Interviewer: The surface this binder covers lies on a Stage 0 sporulation protein A homolog from Clostridia. These are the sequences.

Target: MGVKKGEVLVVDDQLGVRALLSMALKDRGFSVETATNGQEGVDKIKEINSDLVIMDVKMPVKDGVEALYEMKNLYPNTHIIMMTAYSEGYTVEAIKKGGADKFIIKPFDIEYLMNYVDNVFAQKG

Starting binder: SEEEKLKRIIKEEIEKAEKYGLSPGEAREKLKERLEKEGFPSEDIESTLLYFEQLVRYIIKRLQ

Structure prediction before any mutation:
Amino acid sequence: MGVKKGEVLVVDDQLGVRALLSMALKDRGFSVETATNGQEGVDKIKEINSDLVIMDVKMPVKDGVEALYEMKNLYPNTHIIMMTAYSEGYTVEAIKKGGADKFIIKPFDIEYLMNYVDNVFAQKG
Amino acid sequence: SEEEKLKRIIKEEIEKAEKYGLSPGEAREKLKERLEKEGFPSEDIESTLLYFEQLVRYIIKRLQ
Repeated sequence: MGVKKGEVLVVDDQLGVRALLSMALKDRGFSVETATNGQEGVDKIKEINSDLVIMDVKMPVKDGVEALYEMKNLYPNTHIIMMTAYSEGYTVEAIKKGGADKFIIKPFDIEYLMNYVDNVFAQKG
Repeated sequence: SEEEKLKRIIKEEIEKAEKYGLSPGEAREKLKERLEKEGFPSEDIESTLLYFEQLVRYIIKRLQ
């Protein structure tokens, strides 16, 4: 039986981003679940207890900063990568206060992100 | 679902690009045309195309 490298939750309201990140992560050997907003992201992590989350900041219903606080409160050891636009300086302060493990500026480099995710799981292993 | 439909389309276009030796840019244009024909909203097409060329290079590189 092939063992997946780990479970990743991708939270983003943009269909294309969810699809492309999911495909890149699966190609790298990860199990991937997706969510379309912060609330769905919070519900999903309770269900699947993902080791790593990649989450957009601006989303409808519940934004990524709100979800970050909730996820870190529930699962302090889950590695959370926040994706943000360059012009959101005050949001970066909130991301740091919420305990995000990494933030990246959109648009991002897929290969760089995949290598980073690999390193996170290698350190857990 | 629309996400699964999109992933299937993306996979098919990457496979065509590999089979026919299309550049990432050529594959991107083929994908754009197909998504327009399939009726995806322009917002969804834009988000898909933003990273598509990187994904093509990434997948093809790893197959080597």

What does that surface look like?

Designer: One target helix presents Leu15, Ala19, Leu20, Met23 and Ala24, edged by charged Arg18, Lys26 and Asp27. Beside it lie Pro107, Phe108, Ile110 and Glu111. The binder covers this patch with its first and third helices. All structures here are computed, and each effect reflects a model's rating of the interface, not a measurement.

Interviewer: We compare each candidate with the template, the best design so far. Mutated residues are the binder's, and the partners we name for them are the target's. What does F52N+Q54N do?

Designer: In the third helix, Phe52 grazes Leu20, while Gln54 rests against Ile110 and hydrogen-bonds to the backbone of Phe108 and Ile110. The candidate scores below the template. Both asparagines make only faint contact, and those hydrogen bonds disappear. Asn54 is probably too short, though either mutation could contribute.

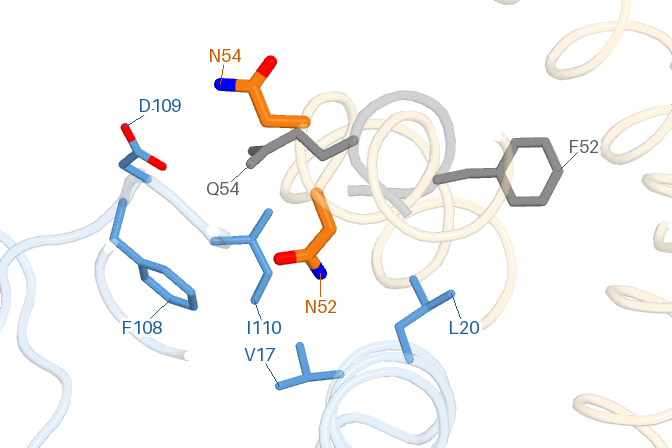
F52N+Q54N near target Leu20, Phe108 and Ile110, with old side chains gray, new ones orange and target residues blue. Throughout, dashed lines are the polar contacts of just the one model drawn; the text counts only contacts that most of the models share.

Interviewer: What about R62K, in the binder's tail?

Designer: Arg62 forms a salt bridge with Asp27, close to the like-charged Arg28. Predicted affinity is essentially unchanged, so the template stays. Lysine keeps the bridge and adds a backbone hydrogen bond to Asp27. The two positive side chains seem interchangeable here.

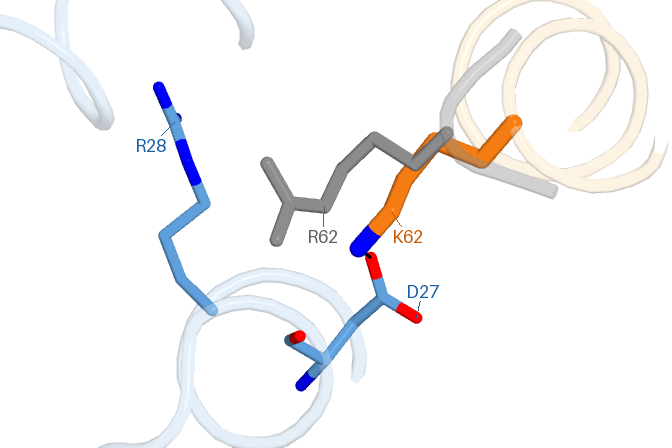
R62K beside target Asp27 and Arg28.

Interviewer: And L6K+K7E, in the first helix?

Designer: Leu6 lies against Leu15 and Ala19. Lys7 touches Ala19 and Met23, near the positive Lys26. Predicted affinity decreases sharply, and the model cannot place the binder reliably. Putting a charged Lys6 on a hydrophobic patch is a plausible cause, but this pair cannot establish that.

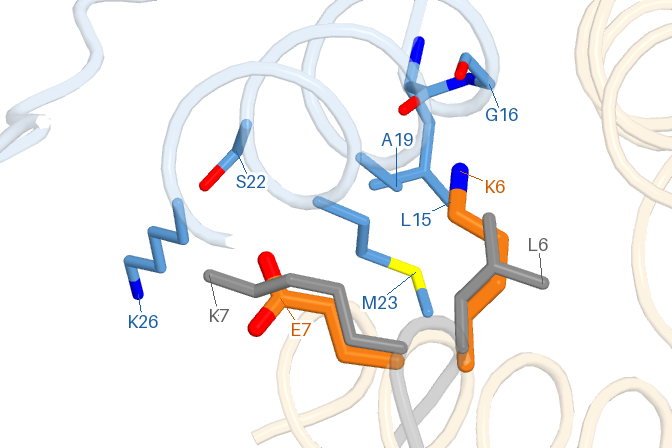
L6K+K7E laid onto the earlier pose, near target Leu15, Ala19, Met23 and Lys26.

Interviewer: How does L6F+R62L fare?

Designer: It replaces the leucine on Leu15 and Ala19, and the arginine paired with Asp27. The candidate is inferior by the score. Phe6 adds contact with Gly16, but the binder's Ile10 leaves Leu20 and Met23, and Leu62 cannot form a salt bridge. The bulky ring may disturb the helix's fit, although the mutations' effects are entangled.

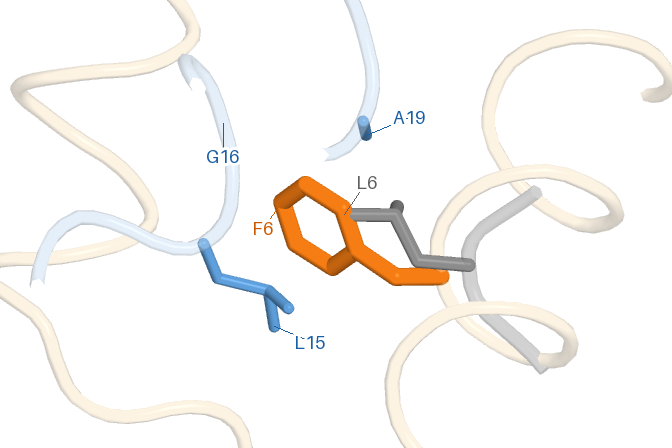
L6F beside target Leu15, Gly16 and Ala19.

Interviewer: What happens with Y58V?

Designer: Tyr58, late in the third helix, spreads across Ala24, Asp27, Arg28, Ile110, Glu111 and Met114, and hydrogen-bonds to Arg28. Predicted affinity increases, making this the new template. Val58 only brushes Asp27 and Glu111, but the binder's Tyr51 now reaches Ile110, and its Gln54 meets Asp109. Removing the ring may let the helix settle more comfortably.

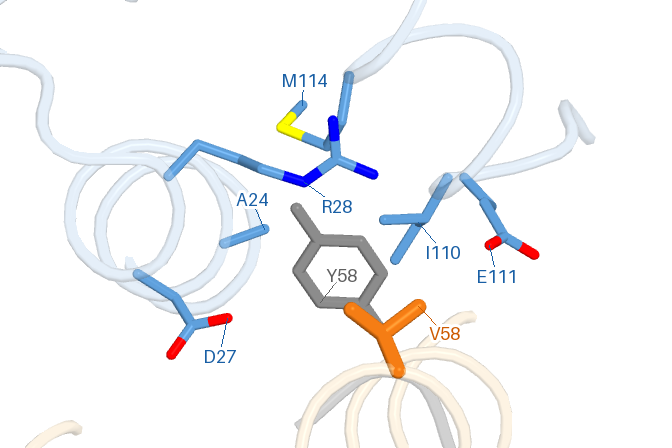
Y58V among target Ala24, Asp27, Arg28, Ile110, Glu111 and Met114.

Interviewer: Where does E3L+L50E lead?

Designer: Glu3, near the binder's start, touches Leu15, hydrogen-bonds to Thr34 and forms a salt bridge with Arg18. Leu50, in the third helix, has no consistent partner. The candidate scores about level with the template and is not kept. Leu3 contacts Leu15, Arg18, Ala19 and Thr34, while Glu50 skims Pro107. Nonpolar contact may offset the lost polar bonds.

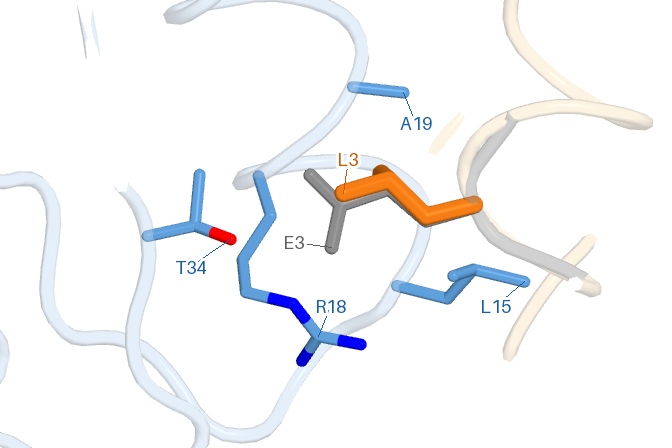
E3L near target Leu15, Arg18, Ala19 and Thr34.

Interviewer: And E3F+K7E?

Designer: Glu3 has those same partners. In this template, Lys7 hydrogen-bonds to Ser22 while lying on Ala19 and Met23, still near Lys26. The pair is expected to enhance affinity, and both mutations join Val58 in the template. Phe3 covers Leu15, Arg18, Ala19 and Thr34. Glu7 keeps the lysine's contacts and turns likely repulsion into a salt bridge with Lys26, though the binder's tail loses its bridges to Asp27 and Glu111. Neither mutation can take sole credit, but Lys6 now looks the likelier culprit in L6K+K7E.

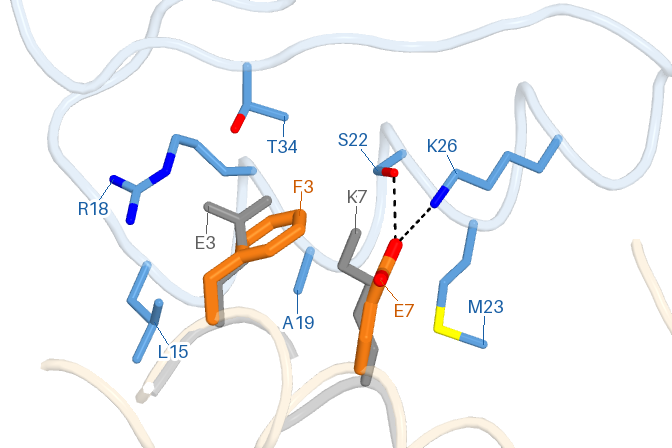
E3F+K7E along target Leu15, Arg18, Ala19, Ser22, Met23, Lys26 and Thr34.

Interviewer: What does L55F+I59L do in the third helix?

Designer: Leu55 sits against Leu20, Met23 and Ala24, and Ile59 leans on Asp27. Predicted affinity is lower with the pair. Phe55 finds no additional partners, and Leu59 hardly reaches Asp27. The ring may fit less snugly, or the looser contact at 59 may matter.

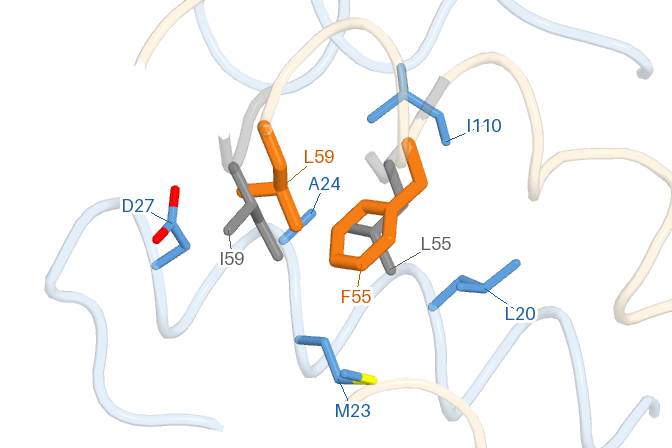
L55F+I59L near target Leu20, Met23, Ala24 and Asp27.

Interviewer: How about I14M?

Designer: Ile14, in the first helix, makes only glancing contact with Met23. Methionine scores below the template. It touches Met23 just as lightly, so the contacts don't explain the drop.

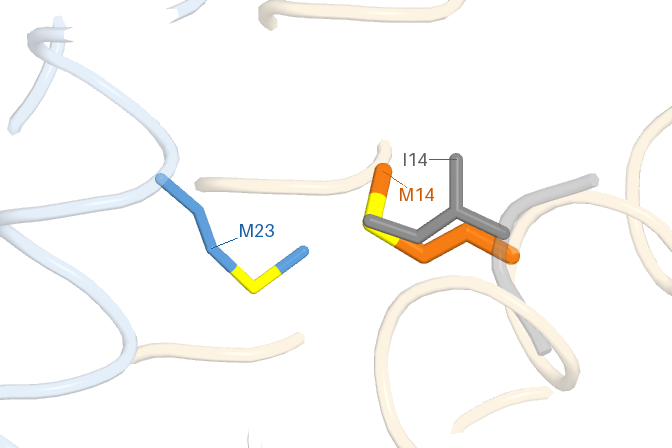
I14M beside target Met23.

Interviewer: What comes of V58F?

Designer: Val58 rests against Glu111 in the current template. This mutation is expected to reduce affinity. Phe58 touches the same residues the original tyrosine did, and the binder's Tyr51 loses Ile110. Both aromatics trail valine, suggesting that bulk here hinders neighboring contacts. A side chain can touch more of the target without improving the design.

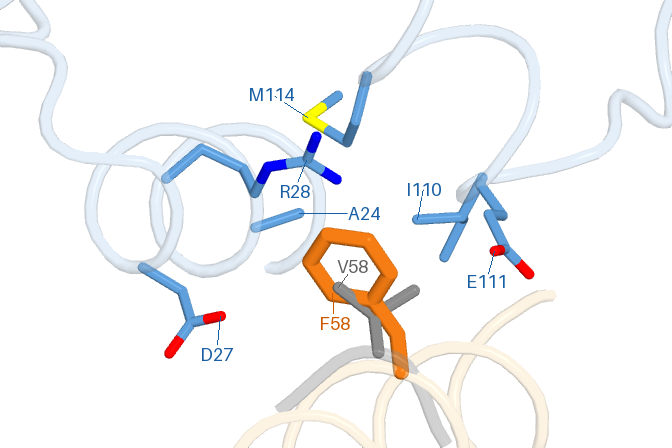
V58F among target Ala24, Asp27, Arg28, Ile110, Glu111 and Met114.

Interviewer: And I14Q?

Designer: This again replaces the isoleucine that grazes Met23. Predicted affinity is far lower. Gln14 has no lasting target contact, and the binder's Ile59 loses Asp27, though its Arg62 regains a bridge there. Given methionine's result too, isoleucine's branched, nonpolar shape may support the binder's own fold.

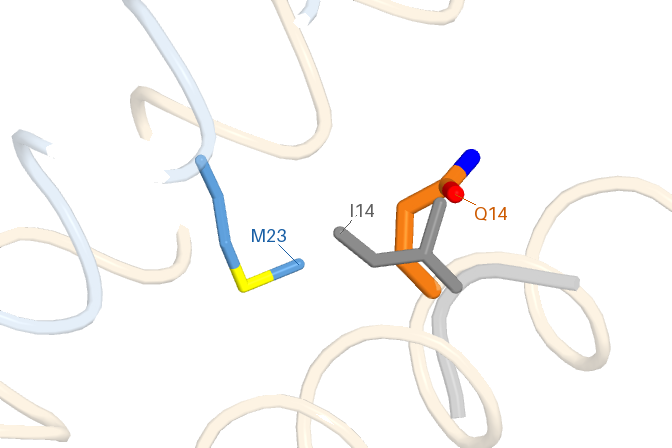
I14Q near target Met23.

Interviewer: What follows from Y51V+L55W?

Designer: Tyr51, midway along the third helix, covers Pro107, Phe108 and Ile110, while Leu55 meets Leu20, Met23 and Ala24. This candidate is far inferior by the score. Val51 touches Leu20 instead, and Trp55 extends to Asp27 and Ile110. The binder's Ser47 also loses its hydrogen bond to Gly16. Uncovering the target's loop and crowding position 55 could both be costly.

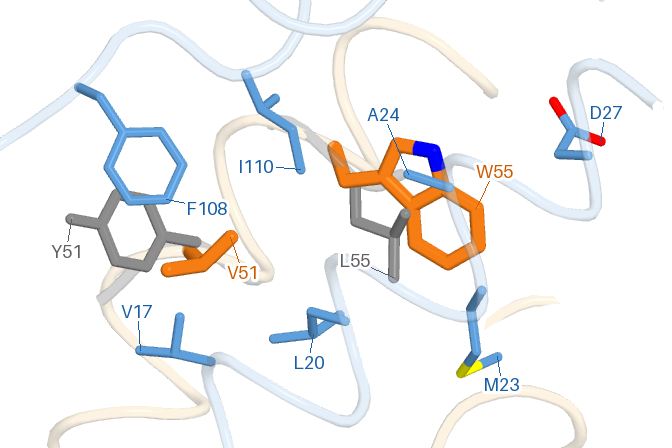
Y51V+L55W among target Leu20, Met23, Ala24, Asp27, Phe108 and Ile110.

Interviewer: What is the effect of E7I?

Designer: Glu7 touches Ala19 and Met23, hydrogen-bonds to Ser22 and pairs with Lys26. Predicted affinity decreases steeply. Ile7 retains only Met23, and the binder shifts, with its Leu6 leaving Ala19 and its Ile10 leaving Leu20 and Met23. A long side chain with a polar tip, as both lysine and glutamate have, probably helps position this helix.

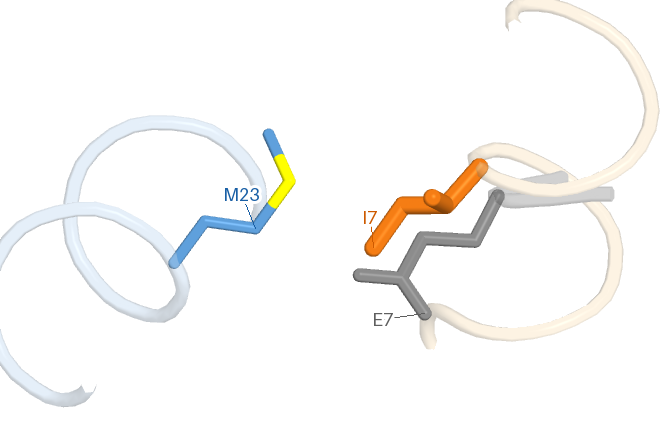
E7I beside target Met23, with the old binder laid onto the new pose.

Interviewer: And F40T?

Designer: Phe40, in the loop before the third helix, lies against Leu15. The candidate scores below the template. Thr40 makes no dependable target contact, and the binder's Leu55 loses Met23. Threonine is probably too small and polar to help shield Leu15.

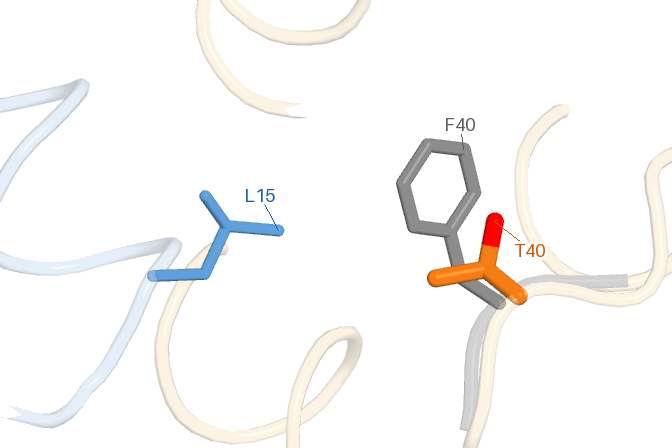
F40T near target Leu15.

Interviewer: How does Q54V turn out?

Designer: Gln54 supplies the hydrogen bonds to the backbone of Phe108 and Ile110, and also touches Ile110's side of the patch. A large reduction in affinity is expected. Val54 still touches Ile110 but cannot make those bonds, and the binder's Leu55 loses Leu20 and Met23. Together with the asparagine candidate, this suggests that both glutamine's reach and its amide matter.

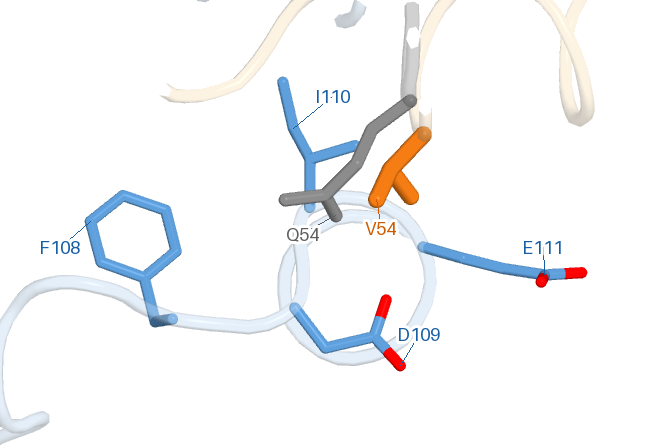
Q54V beside target Phe108, Asp109, Ile110 and Glu111.

Interviewer: What about I59Y?

Designer: Ile59 leans on Asp27 at the end of the third helix. Tyrosine scores far below the template. It still contacts Asp27, and the binder's tail regains its salt bridges, but its Leu55 loses Met23. The ring may displace the helix, though the contacts hardly explain so large a drop.

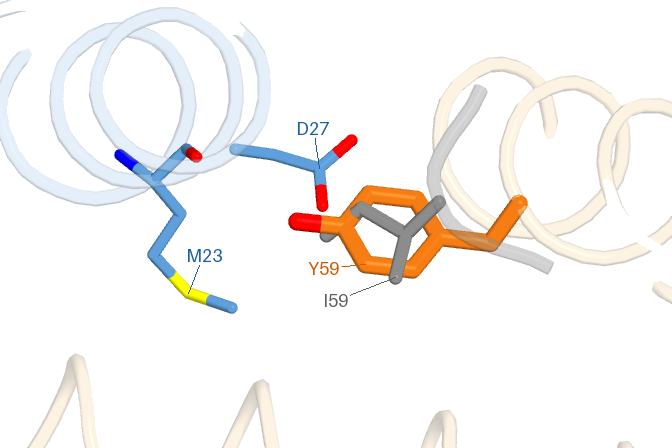
I59Y near target Met23 and Asp27.

Interviewer: And K11R+Y51F?

Designer: Lys11, in the first helix, rests on Met23, and Tyr51 covers Pro107, Phe108 and Ile110. The pair is inferior by the score. Phe51 keeps the tyrosine's partners, while Arg11 only skims Met23. The looser contact or the missing hydroxyl could be responsible.

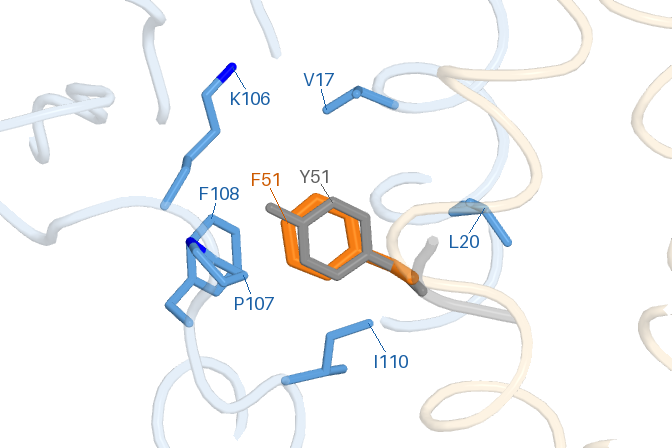
Y51F near target Pro107, Phe108 and Ile110.

Interviewer: What does F3Q+I14F give?

Designer: Phe3 covers Leu15, Arg18, Ala19 and Thr34, and Ile14 grazes Met23. Predicted affinity is much lower. Gln3 keeps those partners and adds hydrogen bonds to Arg18 and Thr34, but Phe14 has no stable target contact, and the binder's Glu7 loses its bond to Ser22. Position 14's sensitivity makes it a suspect, without clearing Gln3.

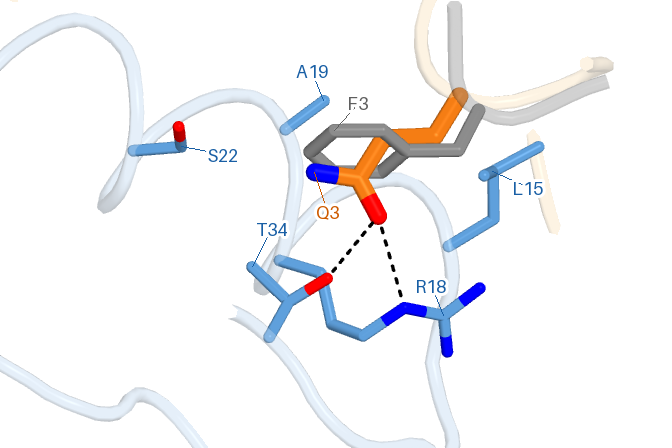
F3Q near target Leu15, Arg18, Ala19, Ser22 and Thr34.

Interviewer: Which design is best overall?

Designer: The template carrying E3F+K7E+Y58V, which scores far above the starting binder and has a confidently predicted interface.

Final binder: SEFEKLERIIKEEIEKAEKYGLSPGEAREKLKERLEKEGFPSEDIESTLLYFEQLVRVIIKRLQ

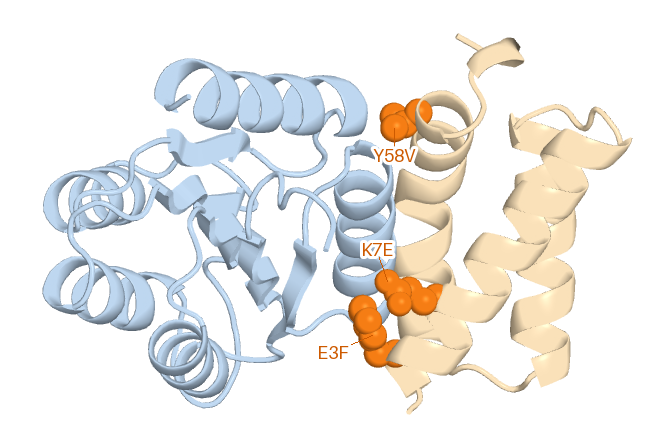
The final complex, with the target pale blue, the binder pale orange and side chains that differ from the start as orange spheres.

Interviewer: So what does this target want from a binder?

Designer: The predictions favor nonpolar cover for the target's helix, supplied by the binder's Phe3, Leu6, Ile10, Phe40 and Leu55. Polar anchors flank it: Glu7 reaches target Ser22 and Lys26, while Gln54 bonds to the backbone of target Phe108 and Ile110. They also favor the binder's Tyr51 over the target's Pro107 loop, a small valine at 58, and isoleucine at 14 and 59. The tail's salt bridges appear dispensable.

They argue against aromatic rings at 58 and 59, a small polar residue at 40, and short nonpolar replacements at 7 or 54. Paired mutations also suggest avoiding charge at 6 and extra bulk at 6 or 55. On this surface, the predictions reward side chains that fit without disturbing their neighbors' contacts.